The target was antibiotic biosynthesis monooxygenase.

Target sequence: MYIVGISIYVKEEFREAFIKETLENAKNTRQEPLNLRFDVPQSRDDPNKFFLYEVYKNESGMAAHKETAHYKKWRENVAPMMAKPREGIKYTNLFPETEEAFEAK

Starting binder sequence: SFFVLDKAADKLKKAFGGDREGLVAFIKRLIRIVIRILRRIKRLIRKSSGATKKRLRKLKARFDSIAQALYEYLFYTGEDNSFENEYDFRDDDQ

Predicted structure:
């Protein structure tokens, strides 16, 4: 599995617009054949901080995601909303061990 | 903006011929250059007014977009994109 955590910090004036764009992208991303999970938690202590938790079947799933119209729209629209560059980290799944356990569809 | 940079990225991947380490090093160099330009633009914005300030803010927005695309590419071609990510995109003329 290909697991990515994206840390996002938005400008306060764009918080609601960022949420709208990101929820739309999340819903569309969950329809991609190779996406297993796309979660959008918001920080409890700082409402301008977000974490995107993304699970794809493999690296090709992430590559396909980047080519979608909904990802490209999101990327373009949220760029002016960022307070800092987005931070991405790649992870190995220690638990759960199976694709089925990651799916929320 | 990002669309134009995506086309440039395809050309860069081809030019490096699968040399991932060379491509990553080149992207890091571009990020350093763009951040230096952005810091200079922010200083100019603070010293400017009227139409000049508006033009400089438009220019900054374009370079902000380029910086974000380069960080994205670093992530997808490299292992870590926390490289020099302390830059703050917020306007500091408050």

All structures described here, and every gain, loss or lack of change in binding, were computed rather than measured.

The first mutant, E72L/F75S, altered binder helix 3. Glu72 had formed salt bridges with target Arg75 and Arg86 and a hydrogen bond with target Tyr71, while Phe75 had rested on target Val4, Ile6 and Gly88. Predicted binding was greatly reduced, and the binder could not be placed reliably. Lost charge pairing was a plausible cause, although neither edit was tested alone.

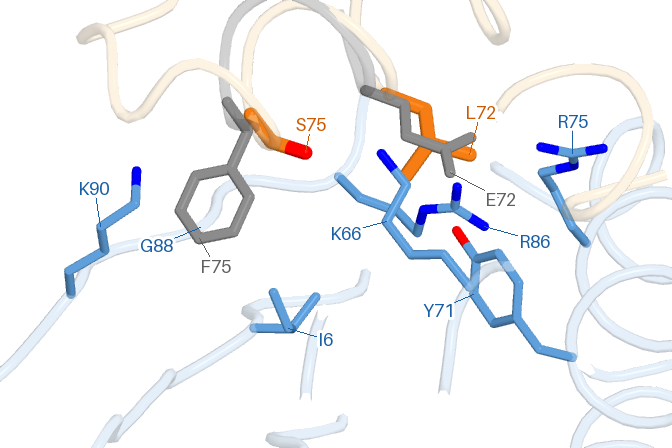
E72L/F75S laid onto the earlier pose, with old side chains gray, new ones orange and target residues, including Ile6, Arg75 and Arg86, blue. The close-ups each come from a single predicted structure, whose polar contacts are dashed; only those that persist from model to model count as bonds in the text.

F89I replaced a binder loop residue that lay against target Ala83, Lys84 and Pro85 and shared a backbone hydrogen bond with Ala83. The edit was predicted to be damaging. No dependable complex emerged; isoleucine, which branches close to the backbone, may have fitted this target loop poorly.

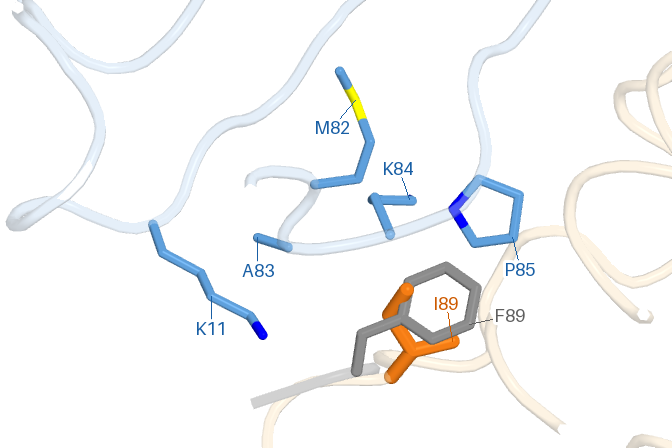
F89I beside target Ala83, Lys84 and Pro85.

F75W enlarged the binder ring that contacted target Val4, Ile6 and Gly88. Predicted binding was essentially unchanged. Tryptophan kept those partners and reached target Met62, but hydrogen bonds from binder Glu72 and Asn81 were lost, perhaps offsetting the added contact.

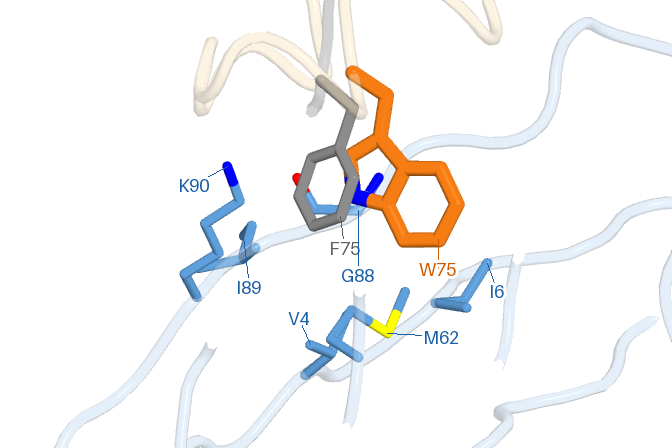
F75W among target Val4, Ile6, Met62 and Gly88.

Y71F removed the hydroxyl from binder Tyr71, which leaned on target Pro85 from helix 3. This was predicted to be tolerated. Phenylalanine made the same contact, suggesting that the ring alone sufficed against proline.

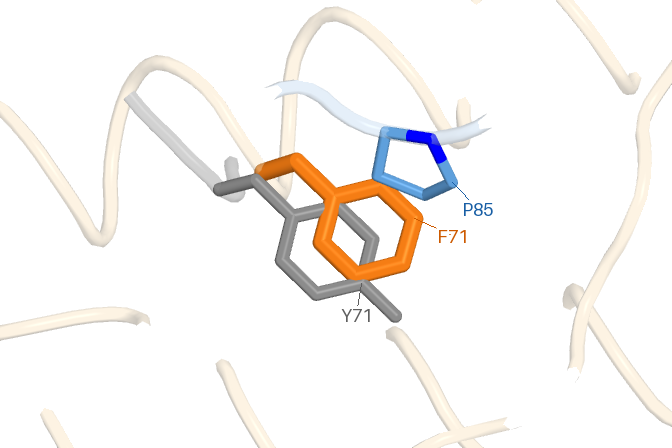
Y71F next to target Pro85.

In G78Y, tyrosine replaced a binder loop glycine whose backbone hydrogen-bonded to target Lys90. The mutant had reduced predicted binding. Its position on the target was uncertain, possibly because the loop needed the small size or backbone freedom of glycine.

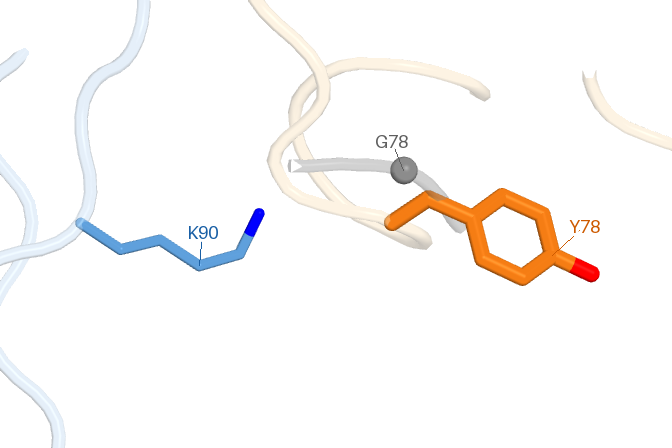
G78Y superimposed on the earlier pose near target Lys90.

E79L changed the next loop residue, which only grazed target Lys90. It was predicted to be severely damaging and yielded no reliable binding geometry. So marginal a contact did not explain the size of the loss.

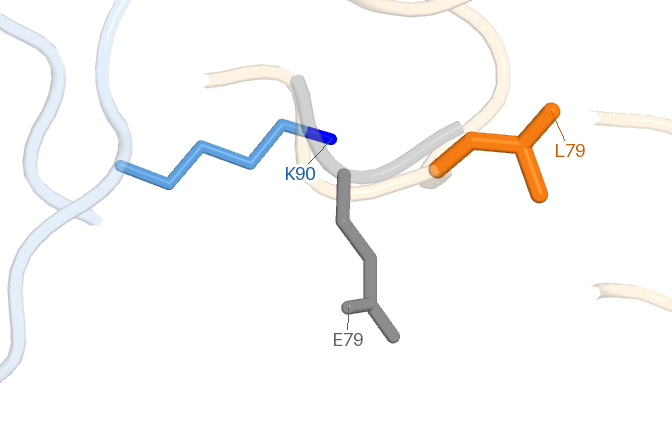
E79L with target Lys90.

With the starting sequence still the working design, Y76D put an acid in helix 3 where tyrosine had lain against target Lys66. Predicted binding was improved, and the edit was carried forward. Asp76 formed salt bridges with target Lys66 and Arg75, so a negative charge probably suited these basic helical residues better than a ring did. Elsewhere, the backbone of binder Glu79 gained a hydrogen bond to target Lys90, while binder Asp6 lost its bridge to target Arg75.

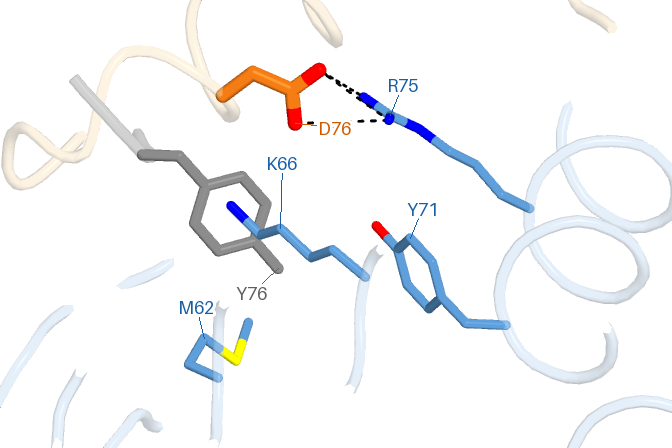
Y76D facing target Lys66 and Arg75.

E79Y returned to binder Glu79, now bonded through its backbone to target Lys90. The edit was predicted to be tolerated, but was not retained. Tyrosine only brushed target Gly88; binder Asp6 regained its salt bridge, while Glu72 and Asp76 each lost one. An acid at position 79 therefore seemed dispensable, at least in this background.

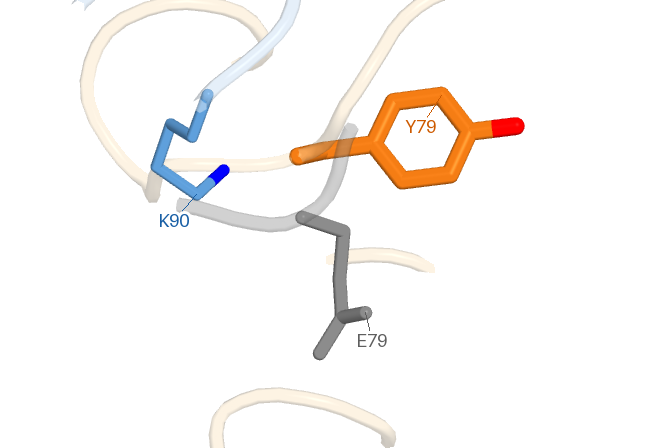
E79Y near target Lys90.

The mutant N81H/F83R changed two binder loop residues. Asn81 had contacted target Glu87 and hydrogen-bonded to the Gly88 backbone through both its own backbone and its side chain, whereas Phe83 had scarcely reached Glu87. Predicted binding was sharply reduced, with no trustworthy placement of the binder. Disrupted pairing with the target strand was a likely contributor, though the edits could not be separated.

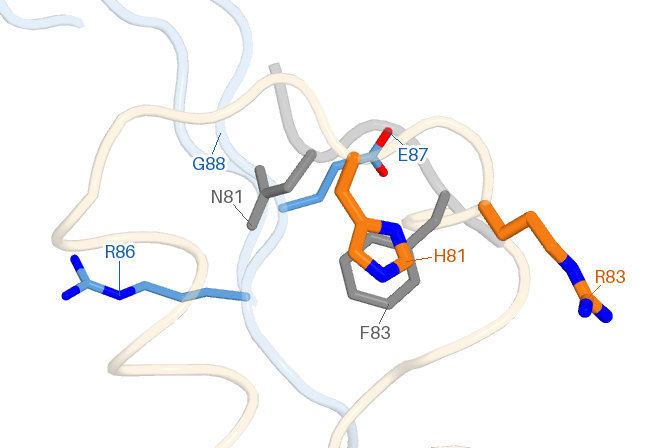
N81H/F83R overlaid on the earlier pose beside target Arg86, Glu87 and Gly88.

Q68L/F83H replaced binder Gln68, in helix 3, which lightly touched target Ala79, Met82 and Pro85, together with Phe83 at the fringe of target Glu87. The pair was predicted to be highly damaging. No well-defined complex was obtained, and these faint contacts revealed neither the cause nor the edit responsible.

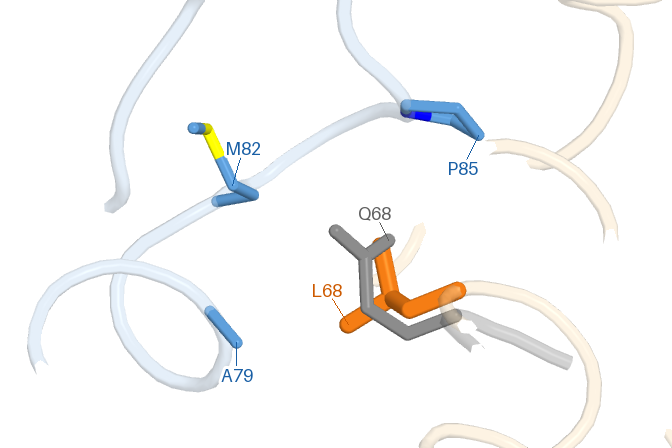
Q68L laid onto the earlier pose near target Ala79, Met82 and Pro85.

F75Q substituted a polar amide for the binder ring, which by then lay on target Ile6, Arg86 and Gly88. This was predicted to be advantageous, and Gln75 joined the working design. Glutamine itself only skimmed target Val4, Gly88 and Lys90. However, binder Phe2, Asp6 and Asn85 gained polar bonds to target Glu76, Arg75 and Glu87, respectively, while other bonds were lost, including the bridge from binder Asp76 to Arg75. The benefit may thus have come from a resettling of the wider interface.

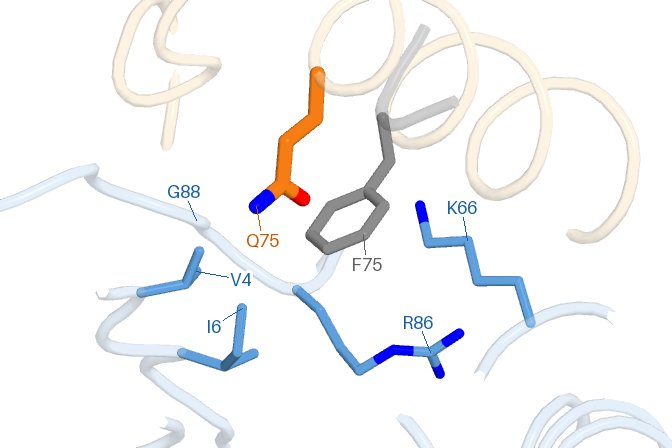
F75Q among target Val4, Ile6, Arg86 and Gly88.

In A67L/F89M, binder Ala67 of helix 3 had lacked a stable partner, while Phe89 had covered the target loop from Met82 to Pro85. The mutant showed improved predicted binding, and both edits were kept. Leu67 reached target Pro85, and Met89 preserved the contacts with Ala83, Lys84 and Pro85, along with the backbone hydrogen bond. Added nonpolar contact around the proline or the flexibility of methionine could each have helped.

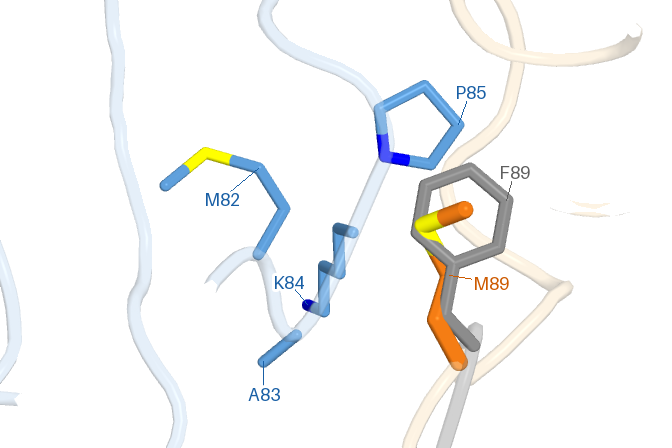
F89M against target Met82, Ala83, Lys84 and Pro85.

F2L/N81L altered binder Phe2, which sat on target Arg75, Glu76 and Ala79 from helix 1, and Asn81, the hydrogen-bonding partner of target Gly88. Together, the edits were predicted to be very damaging. Leu2 no longer reached Ala79, and Leu81 touched target Glu87 but made no bonds to Gly88. This again suggested a need for asparagine, although the smaller residue at position 2 could also have mattered.

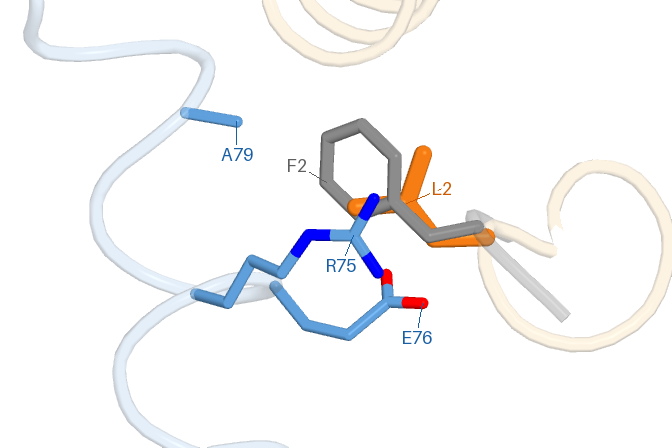
F2L beside target Arg75, Glu76 and Ala79.

D80I/Y87I placed two isoleucines in the binder loop. Asp80 had contacted target Ile89 and hydrogen-bonded to the Lys90 backbone, while Tyr87 had made glancing contact with target Ala83, Lys84 and Pro85. A large reduction in predicted binding followed, and no convincing pose remained. Isoleucine cannot supply a side-chain hydrogen bond, which may have counted at position 80, but either edit might have distorted the loop.

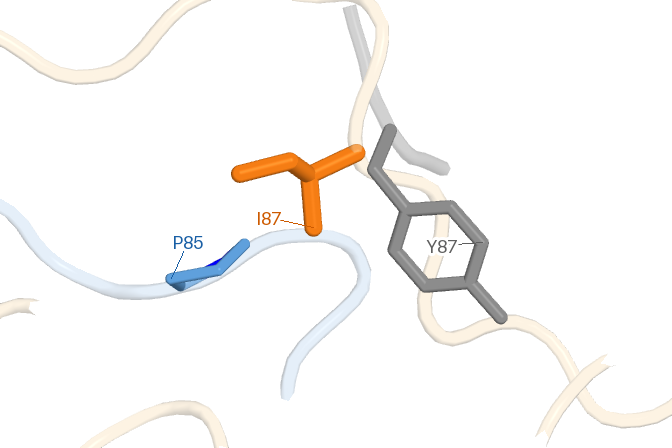
Y87I next to target Pro85.

S65L/Q75F changed binder Ser65, which had no persistent contact, and Gln75, which now rested on target Gly88 with a backbone bond to Lys90. This helix 3 pair was predicted to be advantageous and entered the working design. Leu65 just reached target Ala79, while Phe75 kept the backbone bond and spread across target Val4, Gly88, Ile89 and Lys90. Since removing this ring had earlier been favorable, the gain could have reflected Leu65, a better fit of the ring in the altered background, or both.

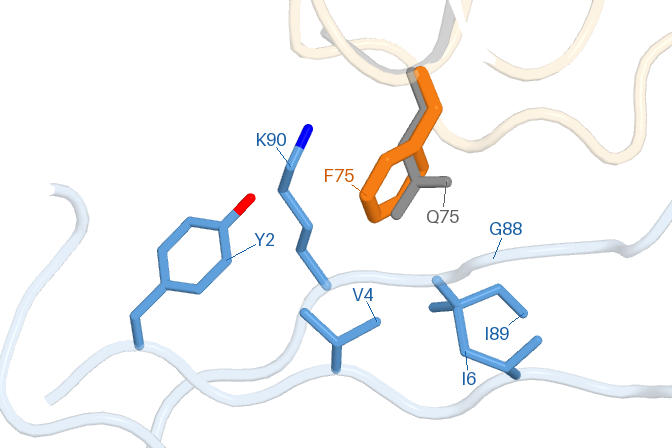
Q75F among target Val4, Gly88, Ile89 and Lys90.

K14E/L65M reversed the charge of binder Lys14, a helix 1 residue without a lasting target contact, and replaced Leu65 at the edge of target Ala79. The mutant left predicted binding about the same and was not adopted. Glu14 found no partner and Met65 merely grazed target Glu76, consistent with both positions being peripheral.

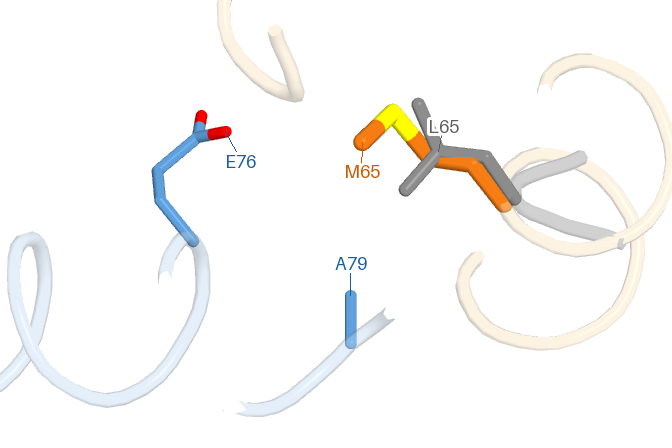
L65M near target Glu76 and Ala79.

The best design overall carried S65L/A67L/Y76D/F89M, with Phe75 restored, and its predicted binding was greatly improved over that of the start.

Final binder sequence: SFFVLDKAADKLKKAFGGDREGLVAFIKRLIRIVIRILRRIKRLIRKSSGATKKRLRKLKARFDLILQALYEYLFDTGEDNSFENEYDMRDDDQ

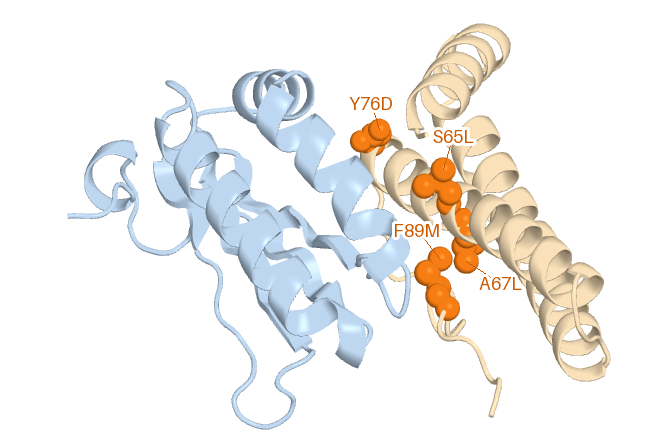
The final complex, with the target pale blue, the binder pale orange and side chains that differ from the start as orange spheres.

Taken together, the predictions favored a binder that matched three surfaces of the target. The basic patch of target Lys66, Arg75 and Arg86 was best met by acids at binder positions 6, 72 and 76, with binder Phe2 lying on the adjoining target helix. The target loop from Met82 to Pro85 suited the nonpolar surfaces of binder Leu67 and Met89 and an aromatic ring at position 71, flanked by Gln68 and Arg90. The target strand from Glu87 to Lys90 favored short hydrogen-bonding side chains, namely binder Asp80, Asn81 and Asn85. Nearby, binder position 75 accepted phenylalanine, tryptophan or glutamine, with phenylalanine in the best design.

The predictions disfavored isoleucine at binder position 89, tyrosine in place of Gly78 and leucine at position 79. They also argued against replacing binder Gln68, Glu72, Asp80 or Asn81 with hydrophobic residues, although that evidence came only from mutants with paired edits.